Fitting a minibinder to the helical face of a tautomerase

At the heart of this site on the target, a tautomerase enzyme, sat an alanine. Its side chain was only a methyl group, which left room for a cluster of the binder's aromatic rings to gather over it. Leucines and other alanines extended this nonpolar patch, and a charged, largely acidic rim surrounded it. The binder was a helical miniprotein of 92 residues. All structures and outcomes described here were computed rather than measured, and real binding may differ.

Target sequence: MPLLQFETTLSLSDAEKTAFAERVTDLYTDEMATTAGHVAVSIRERGQADLHLGRAVDGPVLFLDAEIRRGRSFDRKRAFALATMAYVGETFDVPDENMKVVFTEHPGESMMGVDRVGGEWSGDERD

Starting binder sequence: RKLPSRFDFDMFRHLLRLIREEAEAAGPAAGSAEYEAVQLEAILAELKKRLSPEDYAYASRYLRELAAKYREKYGPVTPADVLLYRLYRAVR

In silico complex, binder last:
């Protein structure tokens, strides 16, 4: 059920965006113990003047707002955030100082597709 | 310095997962200086299995020196996941 919203000053090809979304989906399912079918990834490219982070150094900037169901431990969220930032930093040369991840947690009933609302997350959701 | 392909992203994820699982199992004990020292040694043991002796010597020196630097600058406890992340970014 997550909506992973990226904003970045990177300029990515369509192939790079596809690979990005696939890799982030894999990181999310592994670290957050869920399945890929409901993982949504959005990528919004911005001009250099559109994104600011006070501690940023010269280089690309990337933000992630991870809209997720509540119930995961801090340690799961932390592992996902670090894996994602390591992937972005290595693949696209984004400085560590230039990345930020925020989790916005919702009751499972507030996150839905056509089929049904989600419940609270459980540690054994993987099929 | 670059490390060989055997310390790749999959190995990095494996070590992050080890850290996460042990922290969840440790509960309130997680975050102490003694706990984080044990975590660092567990990471080093896994790296030793994967890396050549030369590359392991580099990685172990890097992690221990960084831990000491962070302790001096930020206080007595540096989480092992921070040290692992910094190593990965430095060598990949």

The starting binder met the target mainly through helices 1 and 4. Its F9 and F12, on helix 1, and Y85 and Y88, on helix 4, converged on that alanine, target A86. Around them, binder arginines paired with the acidic rim: R13 with target D26 and D30, R20 with target E31, R86 and R89 with target D96, and R92 with target E90. Each mutant was made from the current lead, meaning the best design up to that point, and compared with it. Edits always refer to the binder.

E22K, when placed in the starting design, favorably shifted predicted binding to the target. Position 22 lay on helix 1, and neither the glutamate nor the lysine kept up any contact with the target. Trading a negative charge for a positive one may have suited the approach to an acidic surface, or altered interactions within the binder, but direct contacts did not explain the gain. The E22K mutant became the current lead.

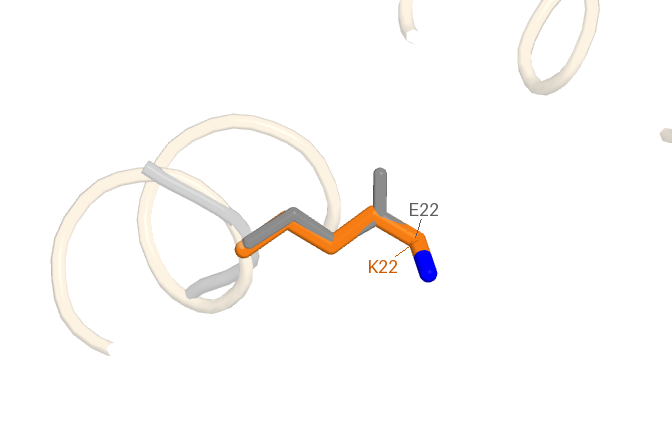
E22K is shown with the old side chain in gray and the new one in orange, with no target residue (blue in close-ups) near enough to be drawn. In every panel, a dashed line is a polar contact in that particular model; some don't hold up in repeat predictions, and the text doesn't count them.

The A68E form of the binder was predicted to grip the target about as tightly as the current lead. This helix 3 position engaged the target with neither side chain, so the added carboxylate presumably had little to attract or repel there. The edit was not kept.

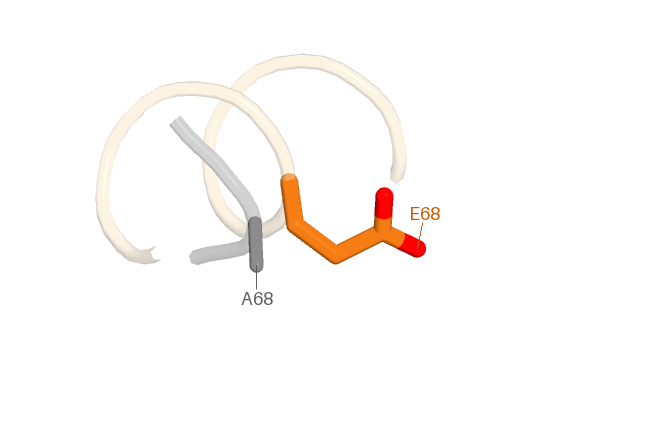
A68E is shown in close-up, with no target residue within drawing range.

Introduced into the binder, R17H/R20D/E24H/Y88N gave a predicted affinity that was severely compromised. On helix 1 of the current lead, R17 formed a salt bridge with target D30 and R20 with target E31, while E24 paired with target R76 and hydrogen-bonded to target S73. On helix 4, Y88 lay against target A86 and hydrogen-bonded to target E90. The mutant could not be placed reliably on the target, so its contacts were unknown. Losing positive charge along an acidic rim, together with an aromatic ring, was a plausible cause, though no edit could be singled out. The set was discarded.

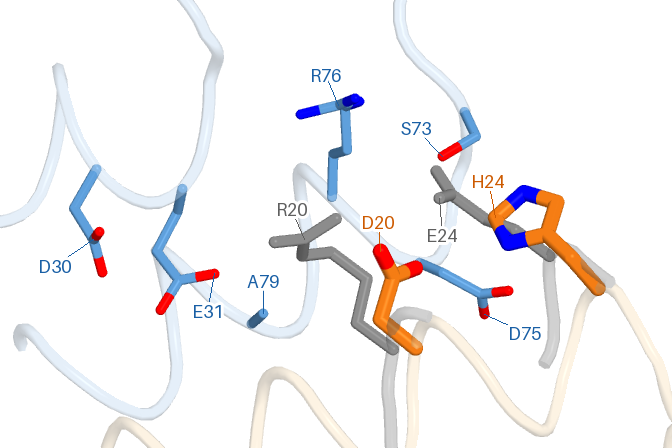
R20D and E24H are shown with target D30, E31, S73, D75, R76 and A79.

In the presence of F12Y/L16M/A80P/L87F, modelled binding appeared greatly diminished. On helix 1, Y12 still rested on target A86, but M16 reached only target L82, whereas the leucine had also covered target A79 and A83. Binder R20 drew away from target D75 and A79, and binder E24 lost its hydrogen bond to target S73. Positions 80 and 87, on helix 4, had no lasting target contact before or after. Thinner packing may have been responsible, or the proline may have disturbed its helix, but the effects could not be separated. The current lead stayed.

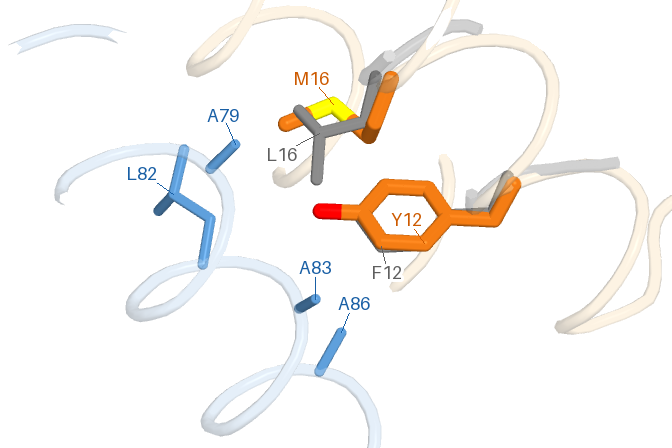
L16M and F12Y are shown with target A79, L82, A83 and A86.

For D10E, the predicted verdict was neutral. The aspartate on helix 1 had no regular partner, while glutamate, longer by a methylene, formed a salt bridge with target R23. An exposed ion pair often barely repays the cost of shedding water and ordering flexible side chains, which may be why the new contact brought no clear benefit. The edit was not carried forward.

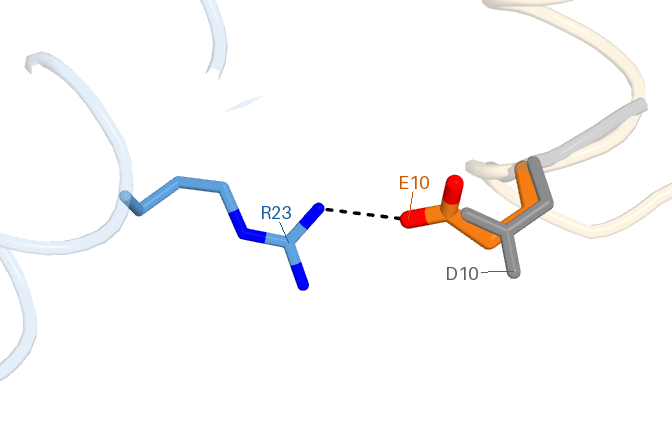
D10E is shown with target R23.

R17N/R20M/Y88H/R92K, when placed in the current lead, shifted predicted binding sharply for the worse. The helix 1 edits removed the charges that had paired with target D30 and E31. The others altered Y88 and the nearby loop residue R92, both of which had held target E90. No trustworthy bound arrangement emerged. Weakening separate stretches of the rim at once may have been too much, even though lysine preserved the charge at position 92. None of these edits was retained.

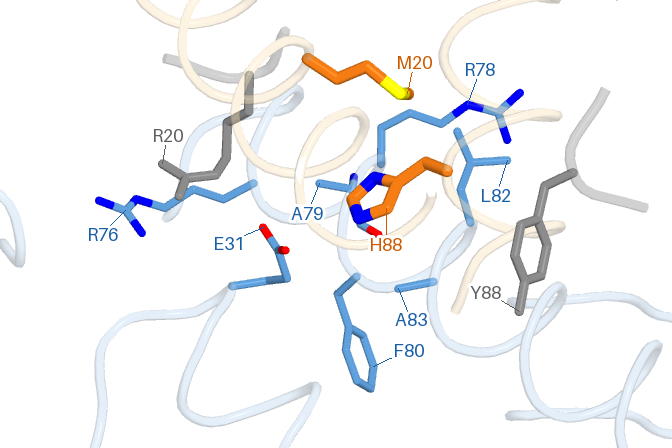
R20M and Y88H are shown with the mutant laid onto the earlier design's pose, among target residues including E31, R76, A79 and L82.

The F9D/D10S/P28E/G31K form of the binder was expected to grip the target far less tightly. Of the residues replaced, only F9 had consistently touched the target, nestling among target R23, L27, A86 and Y87. Its neighbor D10 and the loop residues P28 and G31 had not. The mutant's position on the target was uncertain. Putting a carboxylate into a largely nonpolar niche is costly, which made F9D the natural suspect, although it was not tested alone. The current lead was unchanged.

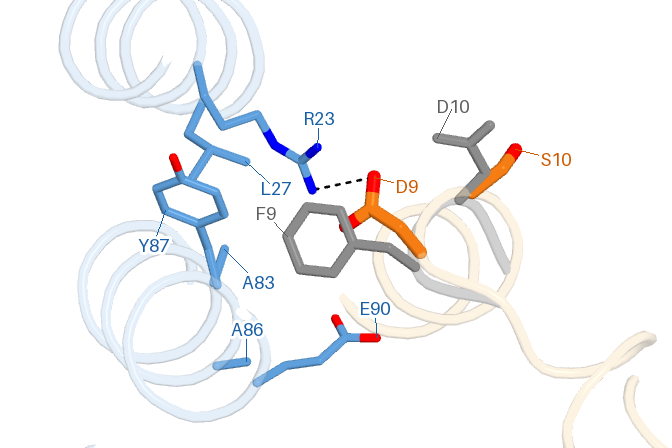
F9D and D10S are shown with target R23, L27, A83, A86, Y87 and E90.

Introduced together, F9S/F12Y/R13Q/Y88F left the computed affinity badly compromised. Binder S9 hydrogen-bonded to target R23 but gave up the packing of the phenyl ring. Binder Q13 stayed against target L27 without the salt bridges to target D26 and D30. Binder F88 kept the tyrosine's packing but lacked the hydroxyl that had bonded to target E90, and binder Y12 remained on target A86. A salt bridge also appeared between binder D81 and target R78. The new polar contacts apparently fell well short of the combined losses, and the mutant was dropped.

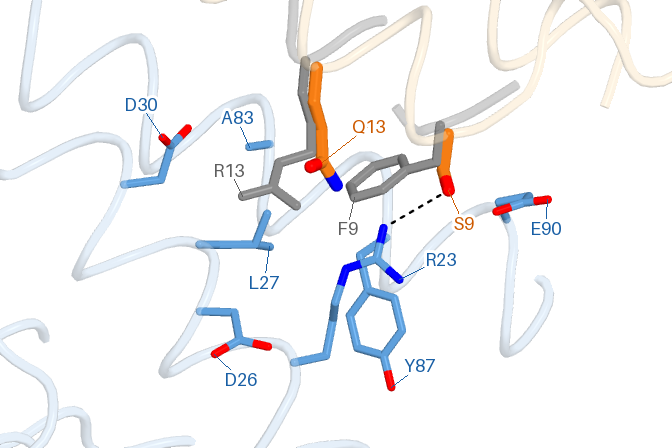
F9S and R13Q are shown with target residues including R23, D26, L27, D30 and Y87.

In the presence of E24Q, predicted binding appeared essentially unaffected. On helix 1, the glutamine gave up the glutamate's links to target S73 and R76 and hydrogen-bonded to target D75 instead. Elsewhere, binder R17 gained a salt bridge to target E31, binder D81 gained one to target R78, and binder Y35 hydrogen-bonded to target D75, while binder R20 lost its packing against target R76 and A79. This edge of the interface seemed able to exchange one polar network for another of similar worth. The current lead kept E24.

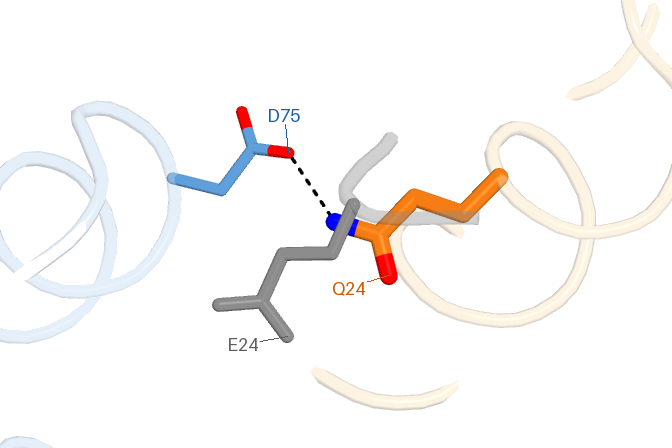
E24Q is shown with target D75, with the old binder laid onto the new pose.

For R89I, the predicted verdict was a heavy loss. From helix 4, the arginine had formed a salt bridge with target D96 and hydrogen-bonded to the backbone of target G89 and V94. With isoleucine there, no dependable complex was predicted. A short, branched hydrocarbon can supply neither charge nor hydrogen bonds, so this single edit suggested that R89 was an anchor. The arginine stayed.

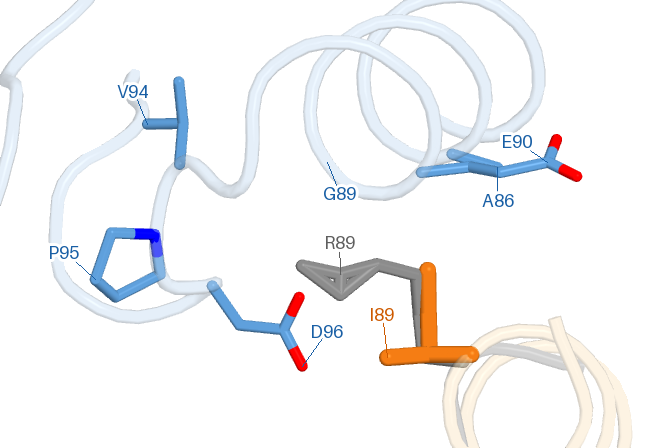
R89I is shown with target A86, G89, E90, V94, P95 and D96.

R20E, when placed in the current lead, unfavorably shifted modelled binding. This helix 1 position lay between opposite charges on the target, and the arginine had paired with target E31 while tolerating target R76 nearby. Glutamate reversed the arrangement, pairing with target R76 and sitting close to target E31, and it no longer touched target A79. Binder D81 gained its bridge to target R78. The trade was probably unequal because the surroundings, including target D30 and D75, were acidic on balance. The edit was rejected.

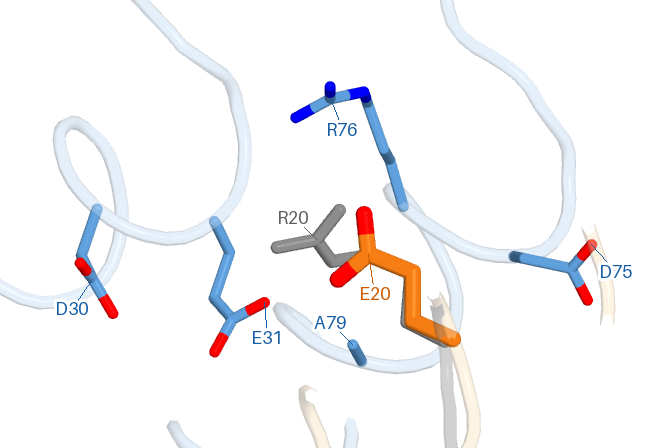
R20E is shown with target D30, E31, D75, R76 and A79.

The R89E form of the binder was predicted to hold the target much less tightly. No credible placement was found, so the explanation rested on the arginine's former contacts. Glutamate would be expected to repel target D96 and could not donate hydrogen bonds to the backbone of target G89 and V94. Since uncharged isoleucine had also fared very poorly, losing the arginine's interactions seemed explanation enough, even without repulsion. The current lead again kept R89.

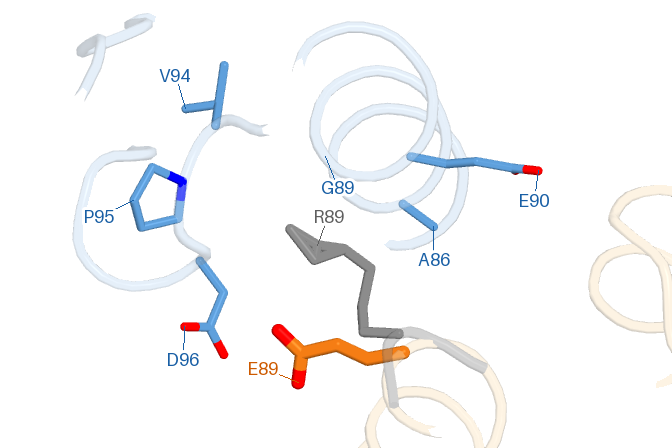
R89E is shown with target A86, G89, E90, V94, P95 and D96.

Introduced into the binder, F9E/R13Y/R86H/R89W gave a steeply reduced predicted affinity. On helix 1, the edits put a charge where F9 had met target L27, A86 and Y87, and removed the arginine that paired with target D26 and D30. On helix 4, they took away the arginines facing target D96. The resulting complex was too uncertain to interpret. Aromatic side chains were probably poor substitutes for cations along this rim, but blame could not be apportioned. The set was abandoned.

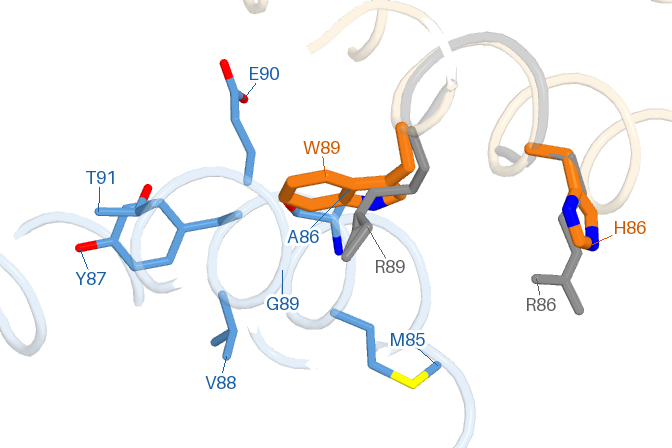
R89W and R86H are shown with the mutant laid onto the earlier design's pose, beside target residues M85 through T91.

With F9M/D81M/Y85I/Y88W present, computed binding appeared drastically diminished. Binder F9, Y85 and Y88 had all pressed on target A86, and binder D81, on helix 4, had leaned on target L82. Although every replacement was hydrophobic, the mutant found no convincing seat on the target. This hinted that the patch called for particular shapes, and perhaps for the tyrosines' hydrogen bonds to target D96 and E90, beyond a merely greasy surface. The current lead remained in place.

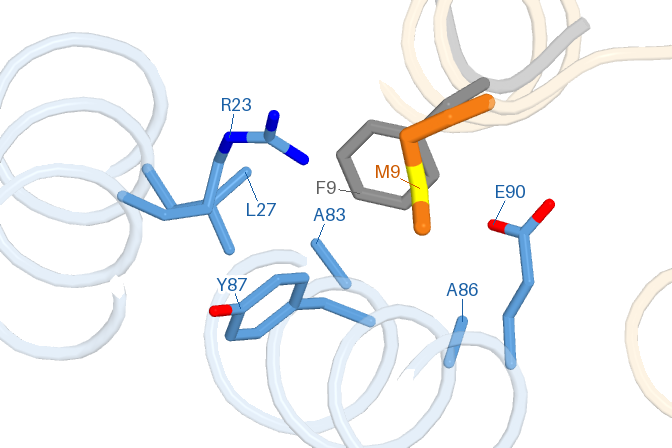
F9M is shown with target R23, L27, A83, A86, Y87 and E90.

For Y85A, the computed verdict was a large loss. The helix 4 tyrosine had stretched across target L82, M85 and A86 and hydrogen-bonded to target D96, whereas alanine only grazed target L82. Binder R92 also stopped packing against target E90, while binder D81 picked up its bridge to target R78. The tyrosine seemed to serve both the nonpolar patch and the acidic rim, although removing ring and hydroxyl together left their separate shares unknown. Y85 was retained.

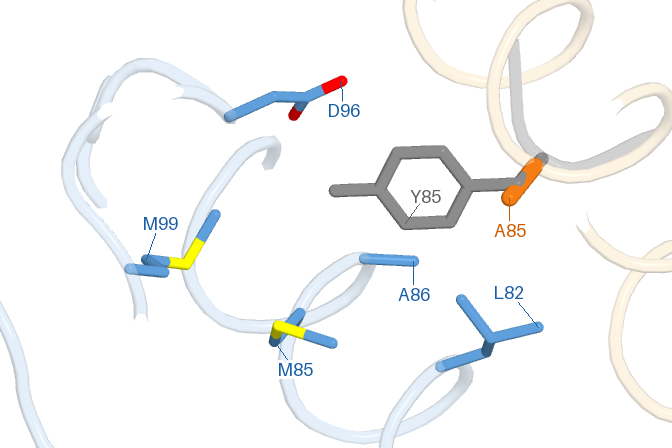
Y85A is shown with target L82, M85, A86, D96 and M99.

P4S/Q39R/T78F/L87F, when placed in the current lead, shifted predicted binding strongly for the better. On helix 2, Q39 had lacked a target partner, and the arginine now formed a salt bridge with target D75. Loop positions 4 and 78 and helix 4 position 87 still made no sustained contact. Binder Y35 hydrogen-bonded to target D75, and target R78 gained a salt bridge from binder D81 and packing from binder V82. In exchange, binder L16 left target L82, and binder R20 left target D75 and A79.

Drawing helix 2 into the interface through R39 was an attractive explanation, but Q39R was never tested alone, and the other edits may have adjusted the fold. The Y35 and D81 contacts were unlikely to be the whole story, since both had appeared in the neutral E24Q mutant. L87F had also been part of a much poorer mutant, a reminder that a group's outcome says little about each member. All four edits were carried into the current lead.

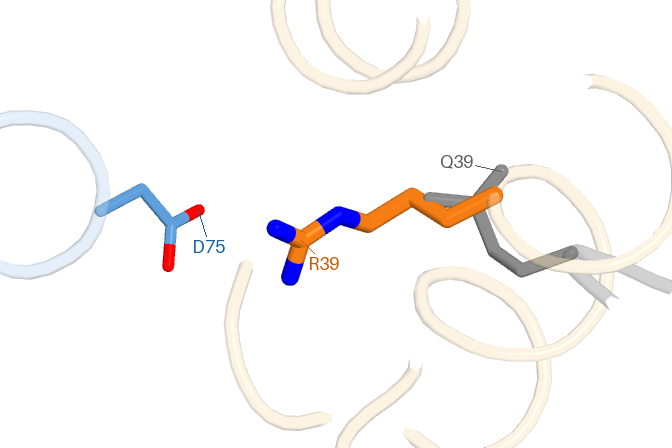
Q39R is shown with target D75.

The F12M form of the binder was predicted to grip the target less tightly than this new lead. The helix 1 phenylalanine had rested on target A86, which methionine scarcely reached. A broad, rigid ring probably covered the small alanine better than a flexible chain could. The edit was not kept.

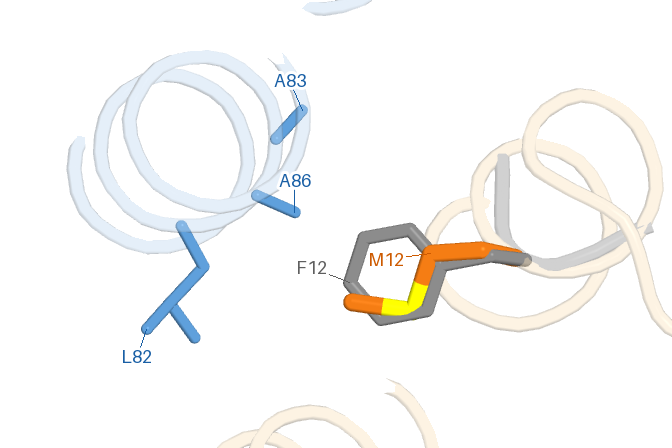
F12M is shown with target L82, A83 and A86.

The best design overall was therefore P4S/E22K/Q39R/T78F/L87F. It had a confidently modelled interface and was predicted to bind far better than the starting design.

Final binder sequence: RKLSSRFDFDMFRHLLRLIREKAEAAGPAAGSAEYEAVRLEAILAELKKRLSPEDYAYASRYLRELAAKYREKYGPVFPADVLLYRFYRAVR

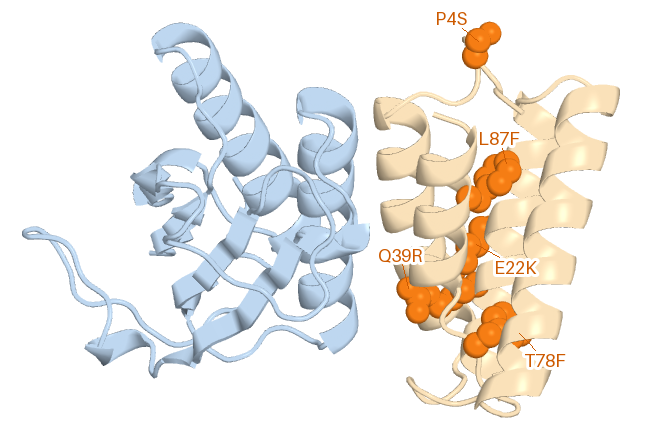
The whole final complex is shown with the target in pale blue, the binder in pale orange and the side chains that differ from the start as orange spheres.

Taken together, the predictions favored a binder that covered target A86 and its nonpolar neighbors with aromatic rings and met the acidic rim with arginines. Single edits gave the firmest support to binder Y85, spanning the patch to reach target D96, and binder R89, holding that same aspartate and the nearby target backbone. They also supported phenylalanine over methionine at binder position 12, and arginine over glutamate at position 20, facing target E31. Evidence from grouped edits, and so less certain, favored binder F9, L16 and Y88 on the patch, binder R13 and R17 toward target D26 and D30, binder R92 toward target E90, and binder R39 toward target D75.

The predictions disfavored shrinking the central rings, placing carboxylates on the nonpolar patch, and removing or reversing the positive charges along the rim. They were tolerant of conservative changes at binder positions 10 and 24, where an added or exchanged polar contact made little difference. What they favored most was an intact aromatic center with its arginine anchors, extended toward target D75 and R78.